# Nanobody design against bacterial thioredoxin

Target, bacterial thioredoxin: MKRVFLFSLFAFLCSLCAANGEALVKVFYFHSRMRCKTCMAIESETKKILDEFFSKELKDGSLAFETIDISKPCNEKISDKYRIAFSSLLVVNNVGSKEDIADFTKFAFATAASKSQVYRDRLIDVLKKAIETSKK

Starting nanobody, numbered sequentially: QVQLVESGGGLVQPGGSLRLSCAASRSLSDFYGMGWYRQAPGKERESVASHLNDGSTPYADSVKGRFTISRDNAKNTVYLQMNSLKPEDTAVYYCTTMDMSTGEQSWGQGTQVTVSS

In silico complex, binder last:
Amino acid sequence: MKRVFLFSLFAFLCSLCAANGEALVKVFYFHSRMRCKTCMAIESETKKILDEFFSKELKDGSLAFETIDISKPCNEKISDKYRIAFSSLLVVNNVGSKEDIADFTKFAFATAASKSQVYRDRLIDVLKKAIETSKK
Amino acid sequence: QVQLVESGGGLVQPGGSLRLSCAASRSLSDFYGMGWYRQAPGKERESVASHLNDGSTPYADSVKGRFTISRDNAKNTVYLQMNSLKPEDTAVYYCTTMDMSTGEQSWGQGTQVTVSS
Repeated sequence: MKRVFLFSLFAFLCSLCAANGEALVKVFYFHSRMRCKTCMAIESETKKILDEFFSKELKDGSLAFETIDISKPCNEKISDKYRIAFSSLLVVNNVGSKEDIADFTKFAFATAASKSQVYRDRLIDVLKKAIETSKK
Repeated sequence: QVQLVESGGGLVQPGGSLRLSCAASRSLSDFYGMGWYRQAPGKERESVASHLNDGSTPYADSVKGRFTISRDNAKNTVYLQMNSLKPEDTAVYYCTTMDMSTGEQSWGQGTQVTVSS
């Protein structure tokens, strides 16, 4: 169980009058500037799933999807916060005052391009459970 | 399979310097690059620095300005020059890489760095 204290006070400065300042569930896709077919498929399949099955949650701000290029200096702080060195797919769920981080990188690389239905079904299930948990 | 072998760890006084090396068993042109993580006793493993194949070199905030990562492609080796060492830098340092197509991450066995007076 990882204990990560989220004190990213400056990351939300542009969210004026947004809901609770940050989405309760965030999907982070960290990628490098150099991208292969599998890396690109992870982003496109994830975006497709979120748009198709979680459009309501994206609109009301309870779910967010962020793609982050780890090669850019401006992204060093967020990459450091989540201890990222290479491409990674994370589902971050805020429950109370703590942050629960689930790493789906290996699963995404194994399934997003070549077994897209397996990827879709698992990601939908994970996100539904994370969103339900975040409402507690 | 990729094997990674770290060397260069040791005991050094605060303010001192060390240079870590990590040699890969093969060319890593199909990998994202090479990087360093560290883990202190009782703490979670954290990223230190990476040398990505596009030439970019992201650093953790805690080491920026003190540590420099570099790569020798002919030797499949990365180096971590660690200057102005602090007791907080005491940890096992691990070299790592990640396959671009499979996402499989490979790790070295680690090298101990101890900063103590």

All structures and binding outcomes here are computed predictions, not measurements.

## Trial 1: p.Tyr32Asp

Binder Tyr32, in CDR1, rests against target Ser32, Phe86, Ser87 and Phe109. With p.Tyr32Asp, predicted association is favored over the starting design, and this variant becomes the reference, the design that subsequent mutations build on.

Asp32 keeps the contact with target Phe86 and hydrogen-bonds to Ser32 and Ser87, including the latter's backbone. A small carboxylate probably suits these donors better than an aromatic ring does. Among other shifts, binder Met100 picks up target Phe109.

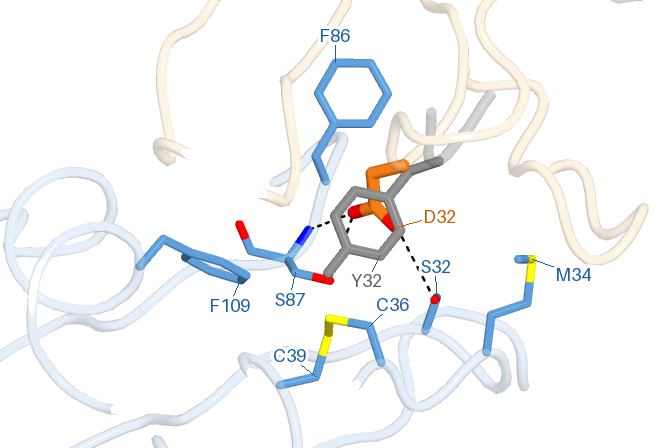
p.Tyr32Asp near target Ser32, Phe86 and Ser87, with the old side chain gray, the new one orange and target residues blue. Dashes in these pictures mark polar contacts in a single prediction; the text counts only contacts that most of the models share.

## Trial 2: p.Gly35Arg + p.Leu52Phe

Binder Gly35 (CDR1) grazes target Phe86, while binder Leu52 (CDR2) contacts target Ile70 and Phe86. The pair yields a binder predicted to grip more firmly, which becomes the reference.

Arg35 lies against target Ala85 and Phe86 and hydrogen-bonds to the Ala85 backbone, while binder Tyr37 and Ser50 lose bonds to the target backbone. Phe52 covers target Ile70 and Ser71. The larger side chains may fill the interface better, but their contributions cannot be separated here.

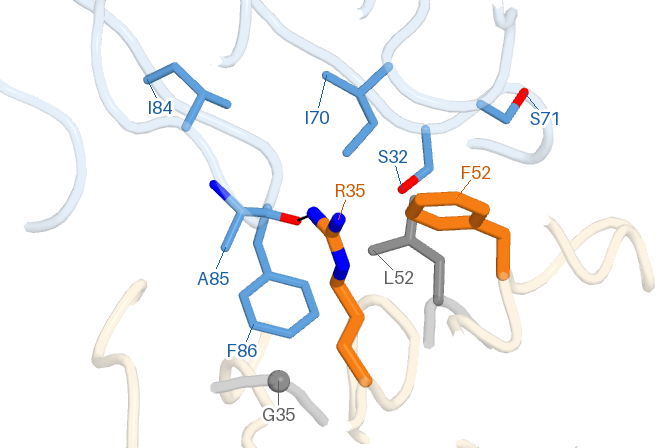
p.Gly35Arg + p.Leu52Phe with target Ile70, Ser71, Ala85 and Phe86.

## Trial 3: p.Thr96Ser + p.Met100Trp

In the binder's CDR3, Thr96 touches target Phe86 and Met100 touches target Cys36. Relative to the reference, predicted binding deteriorates sharply, and the pair is dropped.

Both contacts survive, and Trp100 also reaches target Cys39, so the contacts do not explain the loss. The missing methyl group or the bulky indole could be responsible.

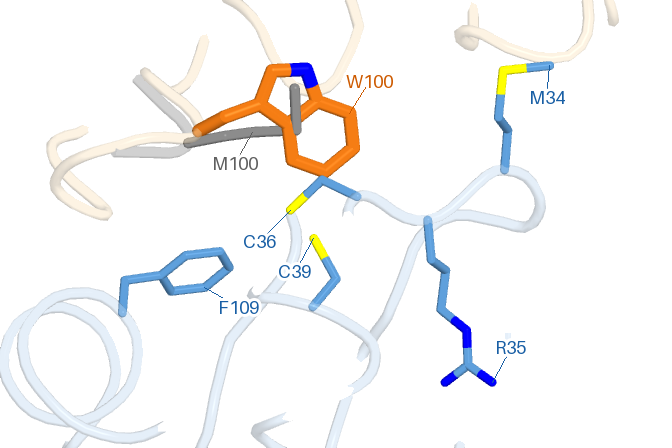
p.Met100Trp beside target Cys36 and Cys39.

## Trial 4: p.Thr102Tyr

Binder Thr102, in CDR3, only brushes target Lys106 and Phe109. With tyrosine here, binding is expected to decrease, so the reference stands.

Tyr102 makes the same marginal contacts, leaving the cause unclear.

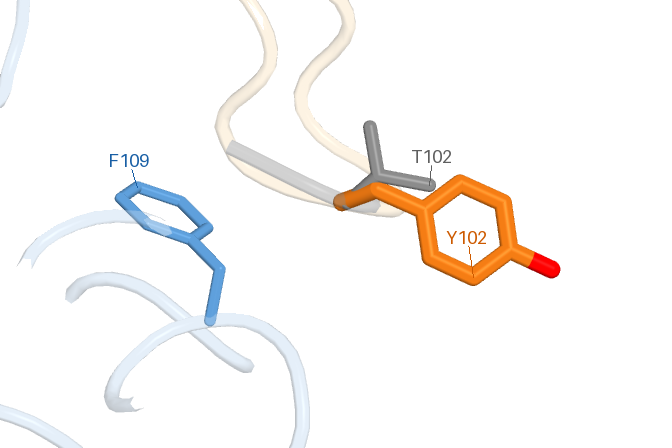
p.Thr102Tyr near target Phe109.

## Trial 5: p.Asp54Thr + p.Thr102Tyr

Binder Asp54, in CDR2, forms a salt bridge with target Arg33, and binder Thr102 skims target Lys106 and Phe109. For the double mutant, predicted association is strongly disfavored, and neither mutation is kept.

The variant cannot be placed reliably on the target. Since it fares worse than p.Thr102Tyr alone, removing the negative charge near target Arg33 probably adds to the loss.

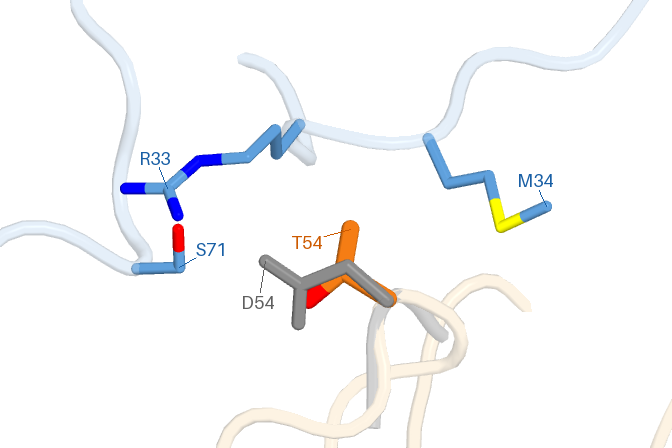
p.Asp54Thr laid onto the reference pose, near target Arg33, Met34 and Ser71.

## Trial 6: p.Thr96Ile

Binder Thr96 sits against target Phe86. Isoleucine yields a binder predicted to grip about as firmly as the reference, which is retained.

Ile96 meets the same ring, and binder Asp54 gains a hydrogen bond to target Ser71. Threonine and isoleucine are both beta-branched, suggesting that shape matters more here than the hydroxyl.

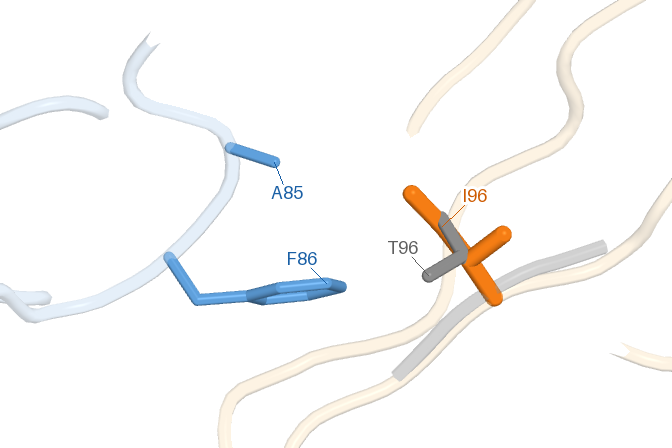
p.Thr96Ile beside target Ala85 and Phe86.

## Trial 7: p.Gly33Glu

Binder Gly33, in CDR1, makes only glancing contact with target Phe86. With glutamate, modelled binding deteriorates greatly, and glycine stays.

No dependable binding pose emerges. There may be no room for a long, charged side chain, or the loop may need glycine's backbone freedom.

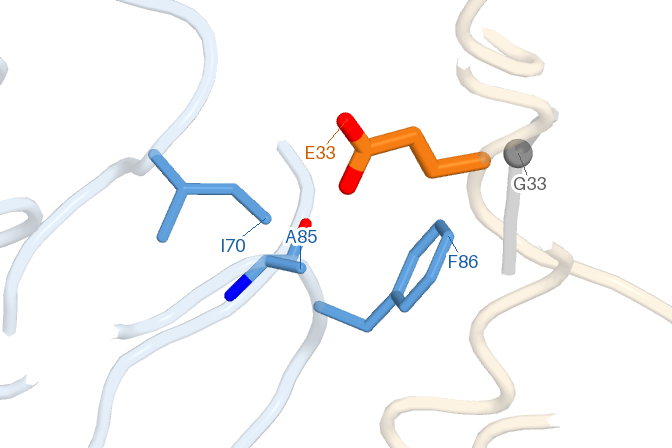
p.Gly33Glu laid onto the reference pose, near target Ile70, Ala85 and Phe86.

## Trial 8: p.Gln105Arg

Binder Gln105, in CDR3, leans on target Phe86. Once arginine replaces it, binding is expected to fall far below that of the reference, and the mutation is discarded.

Arg105 hydrogen-bonds to target Ser88 but leaves Phe86. The new bond apparently cannot make up for the lost packing.

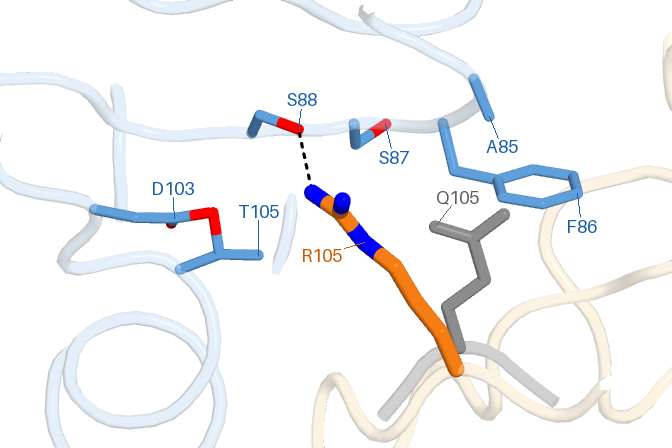
p.Gln105Arg with target Phe86 and Ser88.

## Trial 9: p.Asp54Arg

Binder Asp54 pairs with the positive charge of target Arg33. For the binder carrying arginine instead, computed association is heavily disfavored, so aspartate remains.

Arg54 hardly reaches target Arg33, and the salt bridge is gone. Repulsion between like charges plausibly outweighs the new contacts of binder Ser56 with target Ser71 and of binder Met100 with target Met34.

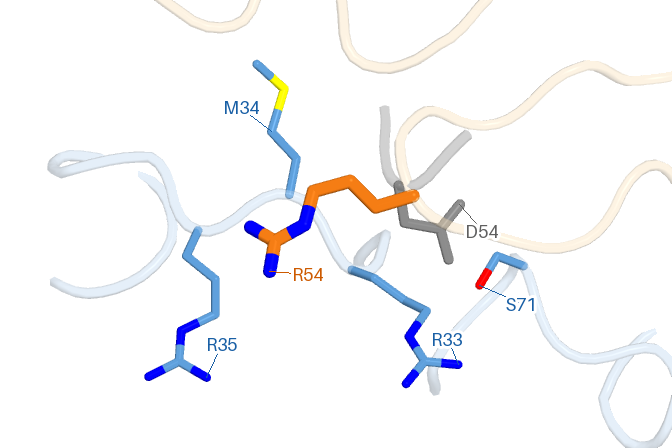
p.Asp54Arg near target Arg33, Met34 and Ser71.

## Trial 10: p.Arg35Met + p.Ser101Ile

Binder Arg35 contacts target Ala85 and Phe86 and bonds to the Ala85 backbone, while binder Ser101 (CDR3) grazes target Phe109. The pair yields a binder predicted to grip far less firmly and is not kept.

Its placement on the target is uncertain. Methionine cannot donate arginine's hydrogen bond, which may matter, though Ile101 could also contribute.

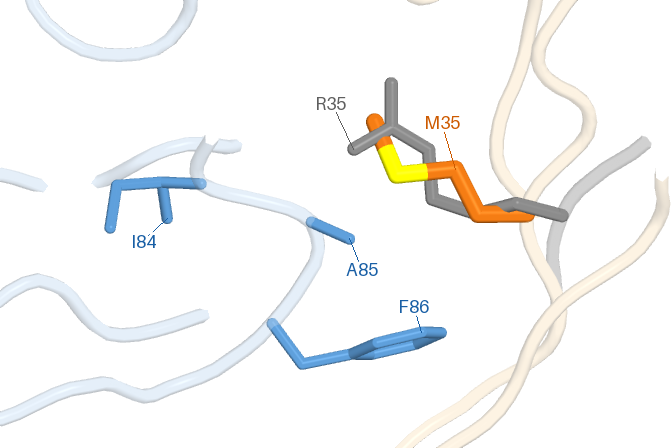
p.Arg35Met near target Ile84, Ala85 and Phe86.

## Trial 11: p.Arg35Ile + p.Phe52Gly

Binder Arg35 engages target Ala85 and Phe86, and binder Phe52 covers target Ile70 and Ser71. With both replaced, predicted binding deteriorates, and the reference holds.

Ile35 keeps both packing partners without the backbone hydrogen bond, while Gly52 has no lasting contact. Either loss could account for the decline.

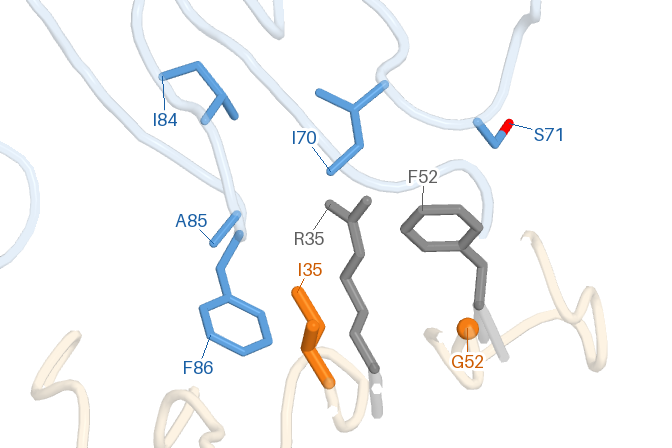
p.Arg35Ile + p.Phe52Gly with target Ile70, Ser71, Ala85 and Phe86.

## Trial 12: p.Arg35Val

Binder Arg35, which spans target Ala85 and Phe86, now changes alone. With valine, binding is expected to decrease steeply, so arginine stays.

Val35 reaches only target Phe86, and binder Asp54 loses its salt bridge. Valine is probably too short to reach target Ala85 and cannot bond to its backbone. Isoleucine does reach it, which may explain the milder loss in trial 11, although that variant also changes position 52.

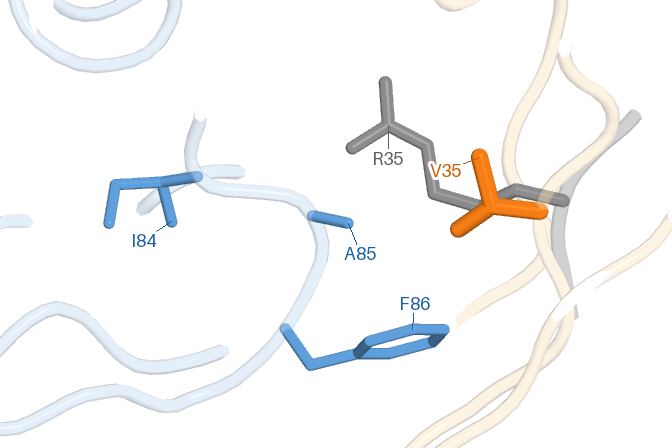
p.Arg35Val beside target Ala85 and Phe86.

## Trial 13: p.Gly33Glu + p.Thr96Phe

Binder Gly33 lightly touches target Phe86, and binder Thr96 presses against it. For the double mutant, predicted association is strongly disfavored, and the pair is dropped.

No reliable pose is found. Glu33 alone behaves similarly in trial 7 and may be sufficient, so the effect of Phe96 remains unknown.

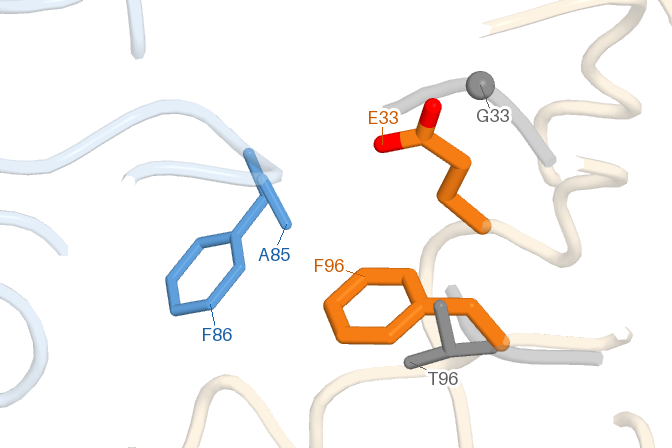
p.Gly33Glu + p.Thr96Phe near target Ala85 and Phe86.

## Trial 14: p.Phe52Tyr + p.Asn53Gln

In the binder's CDR2, Phe52 contacts target Ile70 and Ser71, and Asn53 skims target Met34. The pair yields a binder modelled to grip less firmly and is set aside.

Tyr52 keeps both partners, Gln53 settles against target Met34, and binder Arg35 gains a hydrogen bond to the target Ile84 backbone. These added contacts do not explain the decline.

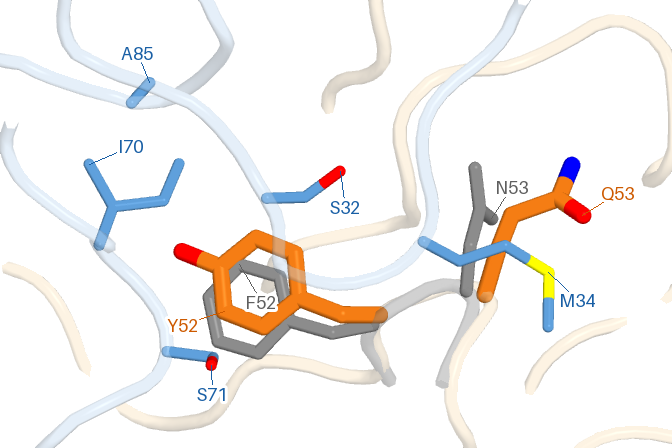
p.Phe52Tyr + p.Asn53Gln with target Met34, Ile70 and Ser71.

## Trial 15: p.Asp54Glu

Binder Asp54 is salt-bridged to target Arg33. With glutamate, predicted binding persists essentially unchanged, and the reference is retained.

Glu54 lacks the salt bridge but lies against target Arg33 and Met34 and hydrogen-bonds to Ser71. Together with trials 5 and 9, this suggests that an acidic residue suits the site even without that particular bridge.

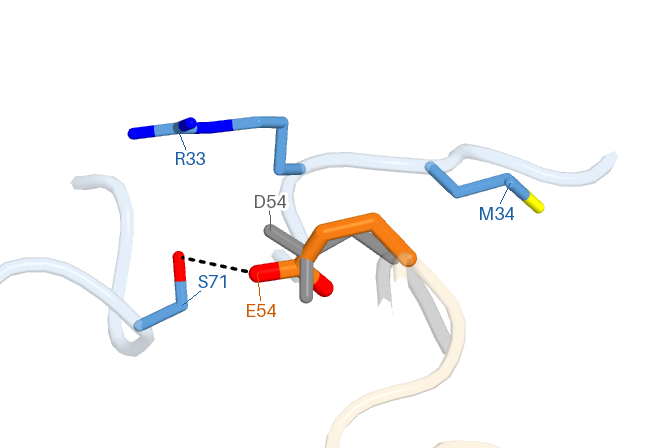
p.Asp54Glu beside target Arg33, Met34 and Ser71.

## Trial 16: p.Thr97Trp + p.Met98Val

In the binder's CDR3, Thr97 brushes target Phe86, while Met98 nestles among target Phe86, Ser87 and Phe109. With both mutations, binding is expected to decrease greatly, and neither is kept.

The pose is too uncertain to assign contacts. Tryptophan's bulk, valine's shorter reach or both may disrupt the fit.

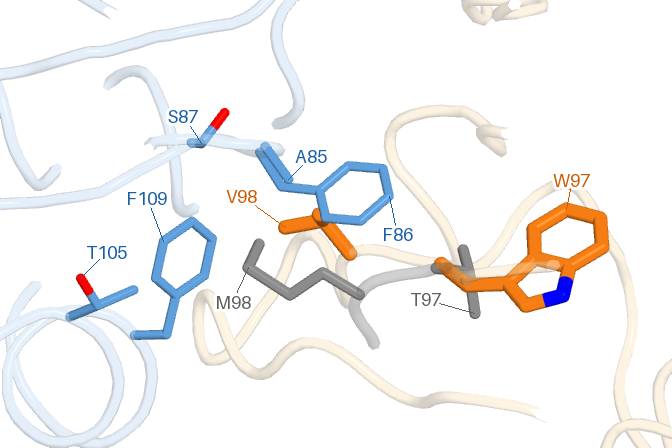
p.Thr97Trp + p.Met98Val laid onto the reference pose, near target Phe86, Ser87 and Phe109.

## Trial 17: p.Met98Thr

Binder Met98, touching target Phe86, Ser87 and Phe109, is mutated alone. With threonine, predicted association is strongly disfavored, so methionine stays.

Again there is no trustworthy pose. A short, polar side chain probably cannot span the two aromatic rings as flexible, nonpolar methionine does.

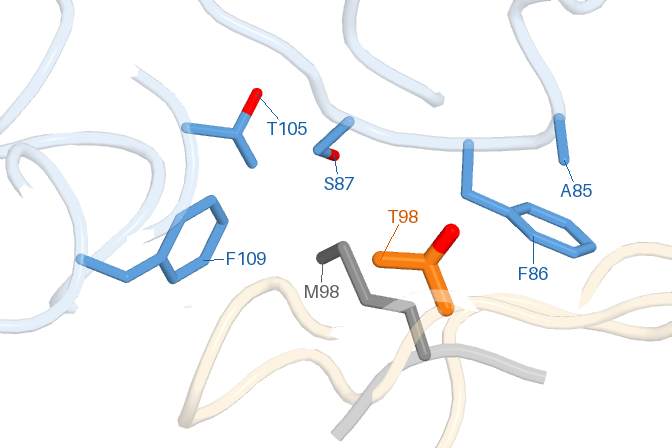
p.Met98Thr near target Phe86, Ser87 and Phe109.

## The best design

The best design is the trial 2 reference, p.Tyr32Asp + p.Gly35Arg + p.Leu52Phe. Its interface is confidently modelled, and its predicted binding is far better than that of the starting nanobody.

Final sequence: QVQLVESGGGLVQPGGSLRLSCAASRSLSDFDGMRWYRQAPGKERESVASHFNDGSTPYADSVKGRFTISRDNAKNTVYLQMNSLKPEDTAVYYCTTMDMSTGEQSWGQGTQVTVSS

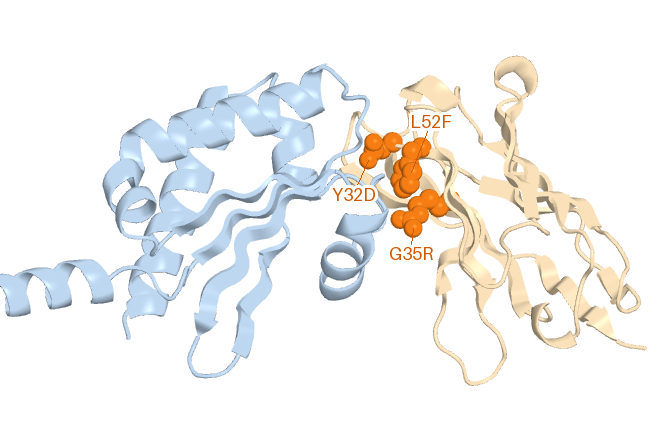
The final complex, with the target pale blue, the binder pale orange and the side chains that differ from the start as orange spheres.

## What this target wants

The predictions favor a binder that surrounds target Phe86, here with Asp32, Arg35, Thr96, Met98 and Gln105. On the binder, they favor a small hydrogen-bond acceptor at 32 for the target serines, a long donor at 35 for the target Ala85 backbone, and a flexible, nonpolar chain at 98. Threonine or isoleucine serves at 96. In CDR2, the preferred design places phenylalanine at 52 against target Ile70 and Ser71, and either acidic residue suits 54, beside target Arg33.

The predictions disfavor a positive charge at binder position 54, valine at 35, threonine at 98, glutamate at 33, tyrosine at 102 and arginine at 105. Tryptophan at 97 or 100 is also suspect, though each appears only alongside another mutation.